# Fitting a nanobody to a RAMA domain

How can a binder cover a patch of oily side chains while also satisfying the charges and amides around it? That is the problem posed by this site on a RAMA domain-containing protein from Chitinophagaceae. Burying nonpolar surface is generally favorable, but burying a polar group without a partner has a cost.

Target sequence: MSLSANTLKKTSITLKMLIDVGLLHAGQEIFCENPSIKGVINLDGSITVNVDGKDCHFEYLSGAARHIEKRSLNGWLYWHTSIEGEKFCIGSFRDQYLLNEKKPL

Starting nanobody (VHH): QVQLQESGGGLVQPGGSLRLSCAASGSDISNIYMGWYRQAPGKQRELVAAISVVGYTSYADSVKGRFTISRDNAKNTVYLQMNSLKPEDTAVYYCTAIDLFRSKKYWGQGTQVTVSS

Co-folded model of the target and the binder:
């Protein structure tokens, strides 16, 4: 690796970035299963999740997942959304974003 | 707008193989989530196989180990290789495409697969 030791990759993709390019949108419903919990993505890329009838605010997908599961886990894989009945983990949208950056016009 | 055309269906004996093809037009499938659904008479349409834009695949439990989805982005085509076919696999098979930017799902016309002696 010829770069400096503090090499910054485009691995810190945020939900805000996905909203900005139109892959996700404010109000996008998200959910997990076992337990079945629903939430929404906010305009600023934060998440509001309904836990036991109470709306809880989180800055990141992984923070919301940790709140529910009481352990660290990958929020991009934990949370899902649905498009016309087909389930996608939110990481699918990050994959799409990264793929588009590799294919300049 | 994506248009999808399936081919490769037909009649096959139990234990046989078929390869379904789905030719896409109107968009480059390299950026599109692709899949196959099937619907048997009197049953609900079910997802059979899917392939992500980065090549991750998933399968229904009933076909896992027997069916393989693949894509050839250069030919703008998705395939479903179906091996060890059973009468229960008899259905109309539909190719699907999901455009994550538009949150839209597109369907082909369907191709009939019949597994019978």
């Amino acid at each position: 690796m010829s770069l400096s030791a503090n090499t910054l990759k485009k691995t810190s993709i945020t939900l805000k970035m996905l909203i900005d390019v139109g892959l996700l949108h404010a109000g996008q419903e998200i959910f997990c299963e076992n337990p079945s919990i629903k939430g929404v993505i906010n305009l600023d890329g934060s998440i509001t999740v309904n836990v036991d009838g109470k709306d809880c605010h989180f800055e990141y997908l992984s923070g919301a997942a940790r709140h529910i599961e009481k352990r660290s886990l990958n929020g991009w894989l934990y949370w899902h959304t649905s498009i016309e009945g087909e389930k996608f983990c939110i990481g699918s949208f990050r994959d799409q974003y990264l793929l588009n950056e590799k294919k300049p016009l | 707008q994506v248009q999808l055309q399936e081919s490769g269906g037909g009649l096959v004996q139990p234990g046989g193989s078929l390869r379904l093809s789905c030719a896409a037009s109107g968009s480059d499938i390299s950026n599109i989530y692709m899949g196959w659904y099937r619907q048997a008479p009197g049953k609900q349409r079910e997802l059979v196989a899917a392939i992500s834009v980065v090549g991750y695949t998933s399968y229904a439990d009933s076909v896992k180990g027997r069916f393989t989805i693949s894509r050839d982005n250069a030919k703008n085509t998705v395939y479903l290789q179906m091996n060890s076919l059973k009468p229960e696999d008899t259905a109309v098979y539909y190719c699907t495409a999901i455009d994550l930017f538009r949150s839209k799902k597109y369907w082909g016309q369907g191709t009939q697969v019949t597994v019978s002696s």

All structures and outcomes here are model predictions, and experiments might show something different. Numbering runs sequentially along each chain and follows no antibody scheme.

The site includes the target's strand residues I83, E86 and F88, a helix running through S92, F93, Q96 and N100, and loop residues such as L23 and E84. The nanobody meets it with its three binding loops, CDR1 to CDR3, and part of its framework. Each mutant carries one substitution in the binder and is compared with the reference, the best design up to that point.

## 1. F101I

Can isoleucine stand in for phenylalanine in CDR3?

Result: The mutant is predicted to bind far more weakly. The binder's F101 rests against the target's L23 and N100, whereas with isoleucine no reliable bound arrangement emerges. A shorter, branched side chain probably cannot cover the surface that a flat ring reaches.

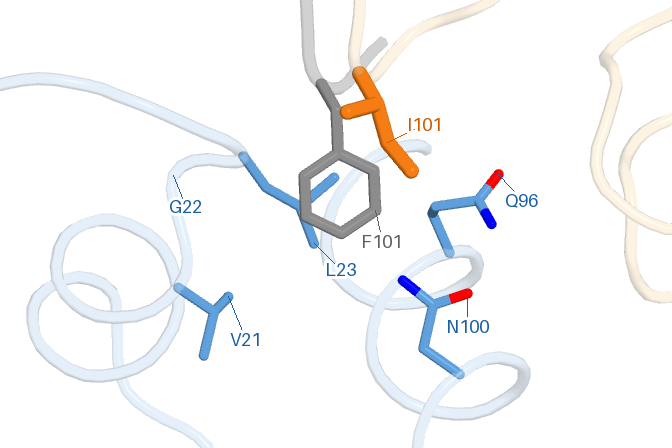
F101I near the target's L23, Q96 and N100, with the old side chain gray, the new one orange and target residues blue. In every panel, a dashed line is a polar contact in that particular model; the text goes by what most predictions agree on, which may be fewer bonds.

## 2. N31W

What does a large aromatic do in place of this CDR1 asparagine?

Result: Predicted binding is essentially unchanged, so N31 stays. Tryptophan keeps the backbone hydrogen bond to the target's Q96 and adds contact with its L99 and K103. Meanwhile the binder's S30 loses its hydrogen bond to K103, which may offset the extra packing.

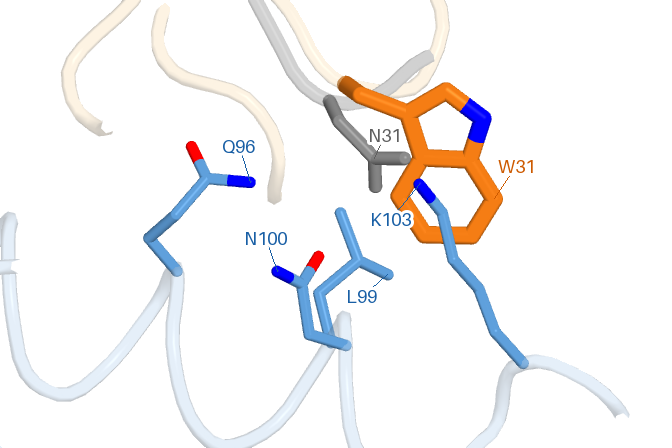
N31W beside the target's Q96, L99, N100 and K103.

## 3. L100Y

How does tyrosine compare with leucine in the middle of CDR3?

Result: It brings a large predicted loss. The binder's L100 nestles among the target's F88, S92 and F93, and the mutant cannot be placed with confidence. A rigid ring tipped with a hydroxyl is plausibly too long or too polar for this space.

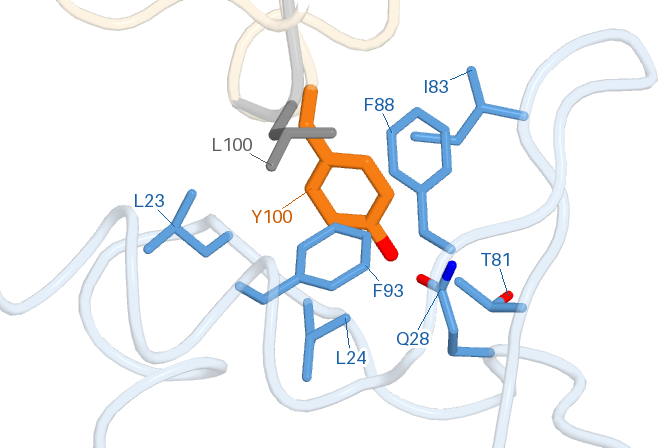
L100Y laid onto the reference pose, among the target's L23, I83, F88 and F93.

## 4. I98F

What happens when this CDR3 isoleucine becomes aromatic?

Result: The substitution is computed to be strongly unfavorable. The binder's I98 lies across the target's I83, E86 and F88, while the phenylalanine mutant has no dependable pose. Both residues are hydrophobic, so size or shape is the likely difficulty.

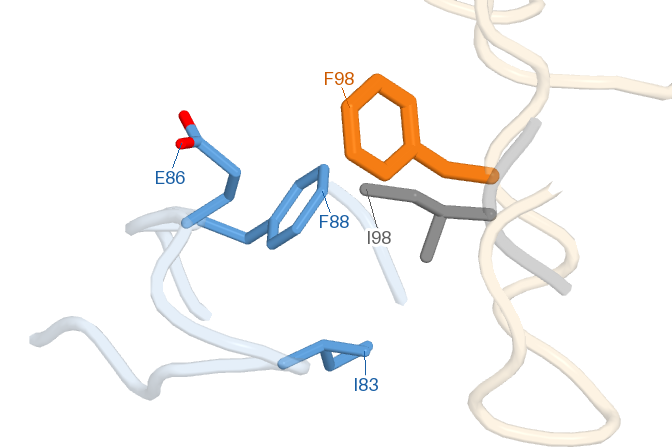
I98F against the target's I83, E86 and F88.

## 5. S30F

Does it matter whether this CDR1 position holds serine or phenylalanine?

Result: The prediction hardly moves, and S30 is retained. A hydrogen bond to the target's K103 gives way to ring packing against the same lysine, and the binder's N31 and L100 pick up contacts. Lysine offers both a charged tip and a nonpolar stem, so the exchange may be roughly even.

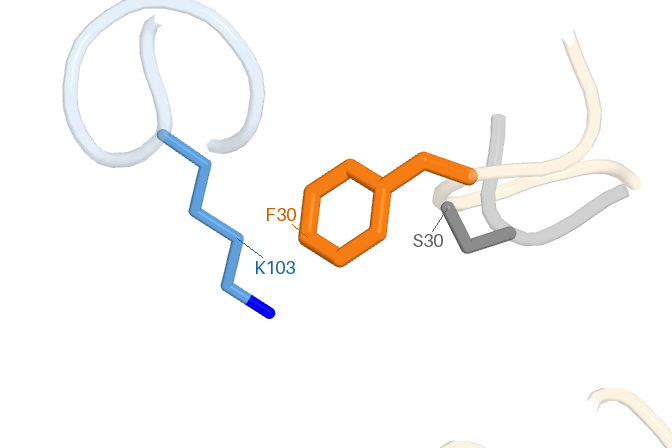
S30F next to the target's K103.

## 6. F101W

What if the ring at CDR3 position 101 is enlarged?

Result: This mutant is predicted to bind more tightly and becomes the reference. Tryptophan keeps phenylalanine's contacts with the target's L23 and N100, extends to V21, G22 and Q96, and hydrogen bonds to N100, as the binder's N31 now does too. A broad ring with a hydrogen bond donor seems suited to this partly polar surface, consistent with the loss seen for isoleucine.

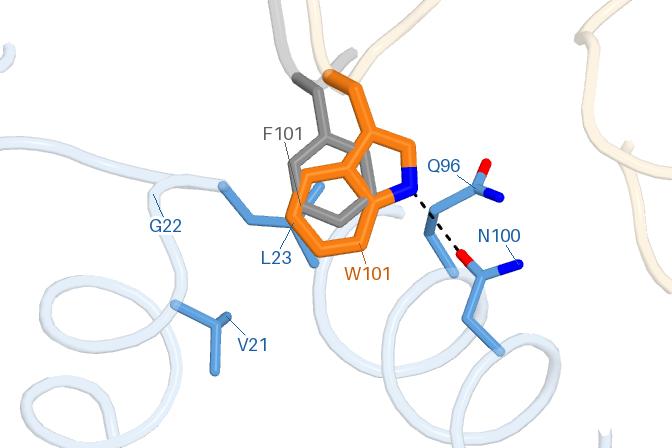
F101W with the target's V21, G22, L23, Q96 and N100.

## 7. K104W

How does tryptophan fare in place of this CDR3 lysine?

Result: The outcome is a predicted loss. Either side chain only grazes the target's I83 and E84, so the contacts do not explain it. Removing a positive charge near a glutamate is one possible cause.

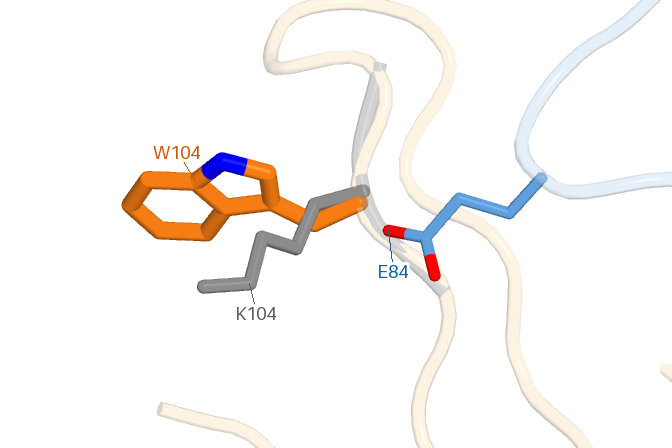
K104W near the target's E84.

## 8. L100G

What follows from removing the side chain at CDR3 position 100?

Result: Binding is predicted to be much weaker. Leucine's packing against the target's F88, S92 and F93 is given up, and no trustworthy pose remains. Glycine probably leaves a cavity and loosens the loop. Together with the tyrosine mutant, this suggests a space that needs filling to a particular size.

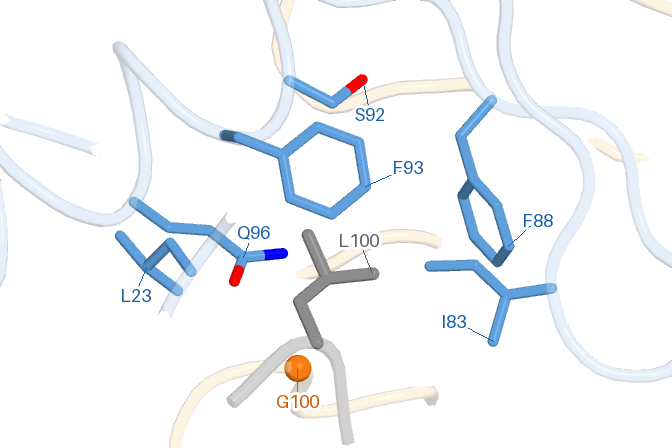
L100G amid the target's I83, F88, S92, F93 and Q96.

## 9. S103Q

What does a longer polar side chain do at this CDR3 position?

Result: There is a predicted gain, and Q103 joins W101 in the reference. Serine only brushes the target's I83 and E84. Glutamine hydrogen bonds to the target's Q28 and L23 backbone while lying against I83 and F93. Its length apparently lets the stem cover nonpolar surface and the amide reach polar partners.

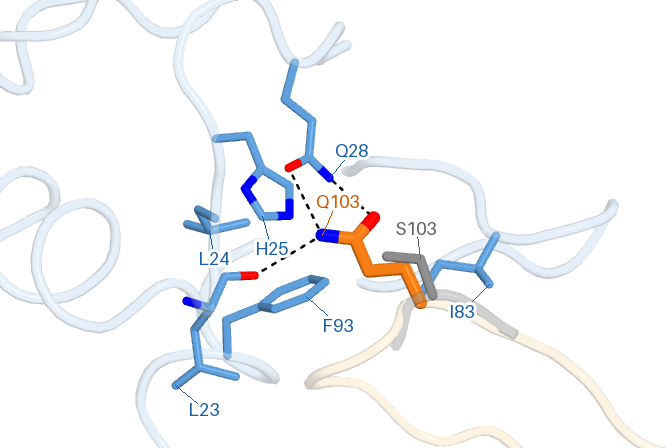
S103Q among the target's L23, Q28, I83 and F93.

## 10. N31D

Does a negative charge at CDR1 position 31 make a difference?

Result: The substitution is computed to be about neutral and is not kept. Aspartate preserves asparagine's hydrogen bond to the target's N100 and makes a backbone hydrogen bond to Q96. With tryptophan also tolerated earlier, this position appears undemanding.

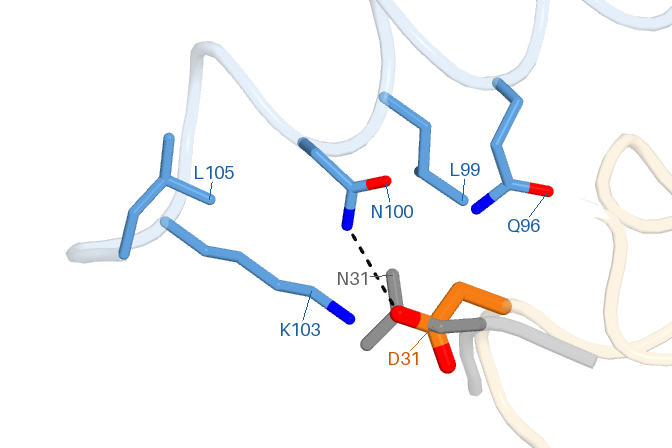
N31D beside the target's Q96, N100 and K103.

## 11. Y33F

What happens when this CDR1 tyrosine gives up its hydroxyl?

Result: The mutant is predicted to bind more weakly. Phenylalanine still meets the target's F88 and even adds contact with S92, so lost packing is not the explanation. The position may prefer a polar group, although tyrosine shows no hydrogen bond to the target.

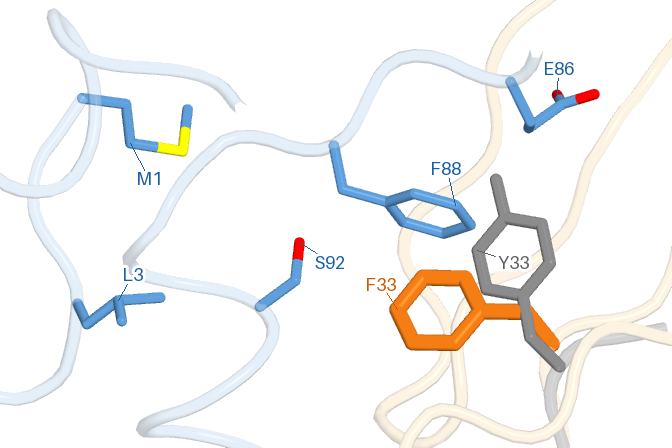
Y33F near the target's E86, F88 and S92.

## 12. Y33N

And if the same tyrosine becomes asparagine?

Result: This is computed to be favorable, and N33 is carried forward. Asparagine touches the target's F88 just as tyrosine does, so the contacts leave the gain unexplained. One reading that fits all three residues is that polarity helps here while a bulky ring is unnecessary.

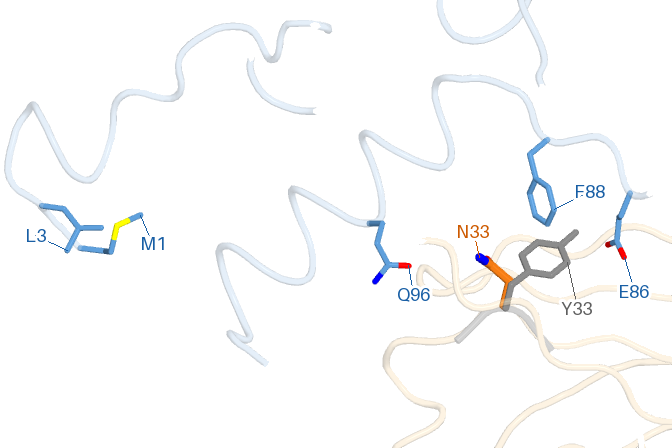
Y33N near the target's E86, F88 and Q96.

## 13. K105F

Can phenylalanine replace the lysine toward the end of CDR3?

Result: A large loss is predicted. The ring keeps the backbone hydrogen bond to the target's E84 and spreads over I83, E86 and F88, but lysine's salt bridge to E86 is gone. The binder's N33 and I98 also lose packing. New nonpolar contact seems a poor substitute for the charge pair.

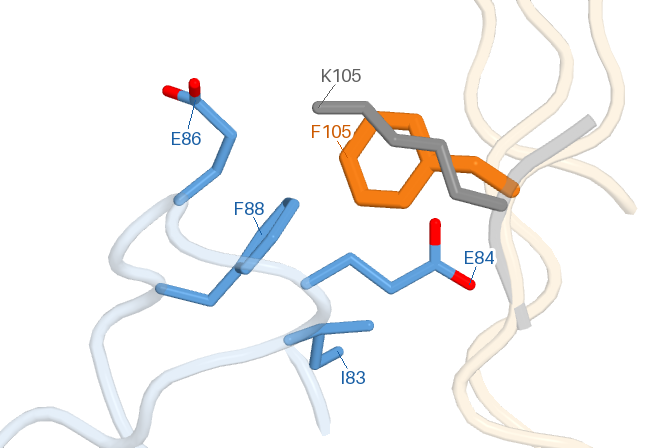
K105F against the target's I83, E84, E86 and F88.

## 14. S30P

What does proline do at CDR1 position 30?

Result: It is computed to be unfavorable. In the current reference, serine only skims the target's L99 and K103, and proline has no lasting contact. The binder's W101 also loses touch with the target's L105. Since phenylalanine was tolerated here, proline's constraint on the backbone is a plausible cause.

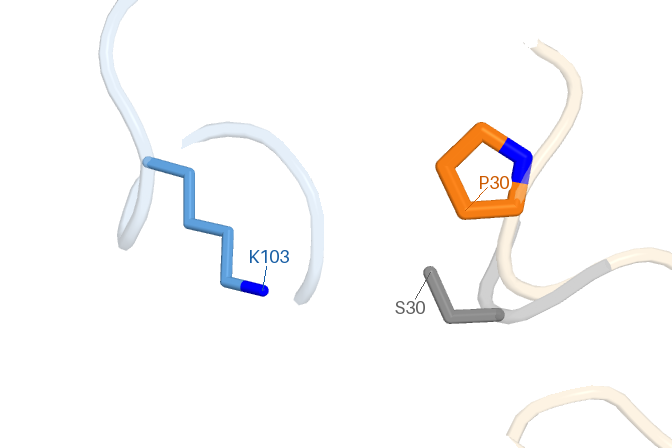
S30P near the target's K103.

## 15. I98H

How does a polar ring behave at CDR3 position 98?

Result: The mutant is predicted to bind much more weakly. Histidine keeps isoleucine's contacts with the target's I83, E86 and F88 and adds a hydrogen bond to E86. However, the binder's K105 loses its salt bridge to that glutamate, so the new bond may displace a more valuable one.

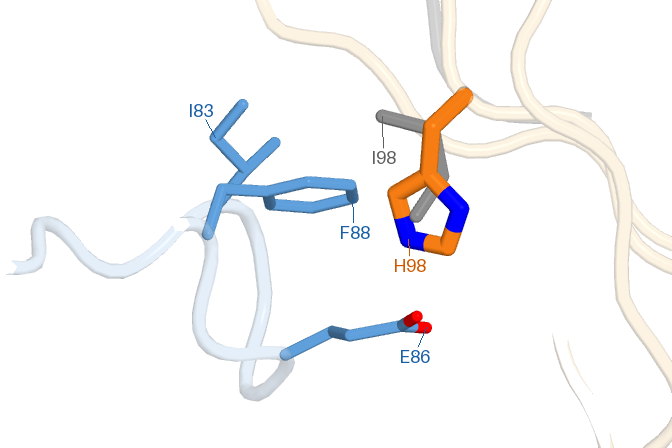
I98H with the target's I83, E86 and F88.

## 16. I98V

What if the same isoleucine is shortened by one carbon?

Result: Tighter binding is predicted, and V98 enters the reference. Valine still lies against the target's I83 and F88 but no longer presses on E86. This may leave the glutamate more room to pair with the binder's K105, an idea that also fits the losses with the bulkier phenylalanine and histidine.

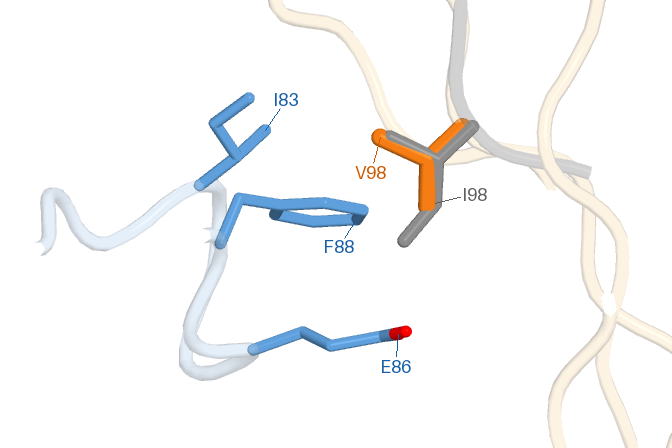
I98V beside the target's I83, E86 and F88.

## 17. Y56R

What comes of exchanging this CDR2 tyrosine for arginine?

Result: No appreciable change is predicted, and Y56 remains. Tyrosine has only glancing contact with the target's M1 and D95, and arginine finds no steady partner, even with that aspartate nearby. Contacts of the binder's N31 and W101 shift, with no evident net effect.

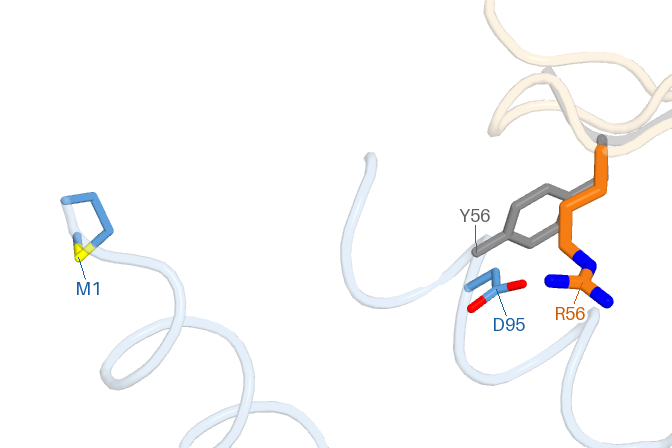
Y56R near the target's M1 and D95.

## 18. K105L

How does leucine compare with lysine at CDR3 position 105?

Result: It gives a large predicted loss. Leucine touches the target's I83, E84 and E86 and keeps a backbone hydrogen bond to E84, but it cannot form the salt bridge to E86. The binder's N33 and L100 also lose contact with the target's F88. As with phenylalanine, the missing charge is the likeliest cause.

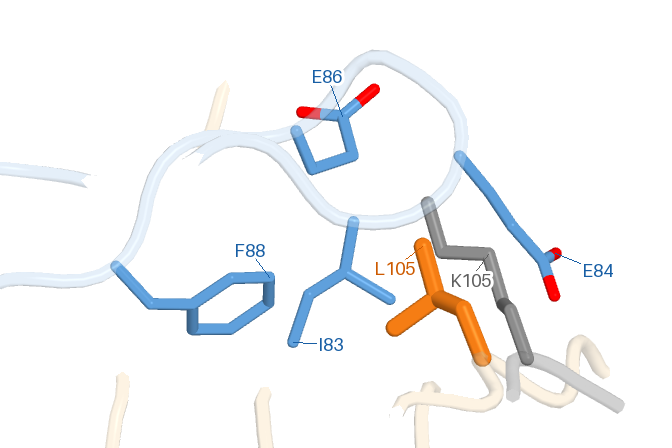
K105L with the target's I83, E84, E86 and F88.

## 19. A50T

What does threonine do in place of this CDR2 alanine?

Result: Predicted binding stays about level, so A50 is kept. Both residues make only marginal contact with the target's E86. The binder's K105 loses a hydrogen bond to the backbone of the target's E84 but retains its salt bridge, which suggests the charge pair matters more.

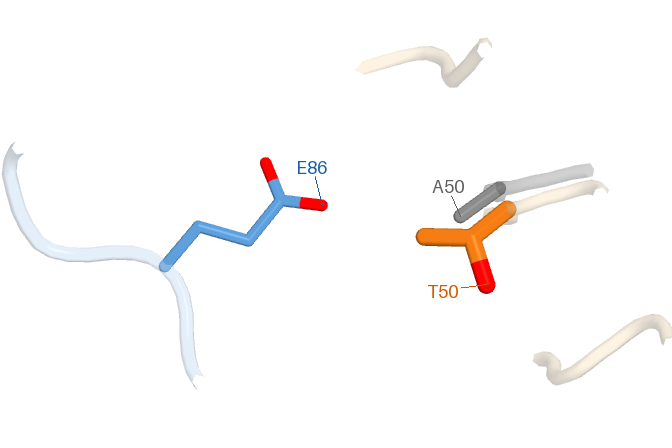
A50T near the target's E86.

## The final design

The best design combines Y33N, I98V, F101W and S103Q. It has a confidently modelled interface and is predicted to bind far more tightly than the starting nanobody.

Final sequence: QVQLQESGGGLVQPGGSLRLSCAASGSDISNINMGWYRQAPGKQRELVAAISVVGYTSYADSVKGRFTISRDNAKNTVYLQMNSLKPEDTAVYYCTAVDLWRQKKYWGQGTQVTVSS

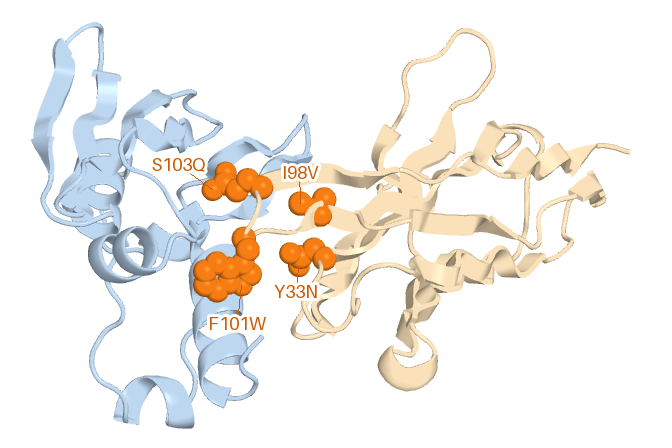
The whole final complex, with the target pale blue, the binder pale orange and the side chains that differ from the start as orange spheres.

## What this target wants

The predictions favor an interface carried by CDR3, with each side chain matched closely to its space. Binder position 98 suits a small branched residue, valine, against the target's I83 and F88. Position 100 suits leucine against the target's F88 and F93. Position 101 favors tryptophan, which spreads over the target's V21 to L23 and hydrogen bonds to N100. Position 103 favors glutamine, long enough to reach the target's Q28 and L23 backbone. Position 105 calls for lysine, paired with the target's E86.

Outside CDR3, the small polar asparagine is preferred at binder position 33. Positions 30, 31, 50 and 56 tolerate some change without a predicted gain. The binder's Y37 and L47 meet the target's E86, and its V53 and V54 lie along the helix, but their importance is untested.

The predictions argue against rings at binder position 98, glycine or tyrosine at 100, isoleucine at 101, phenylalanine at 33, proline at 30, and nonpolar replacements for the lysines at 104 and 105. Extra contacts are not enough by themselves, especially when they come at the expense of the salt bridge to the target's E86.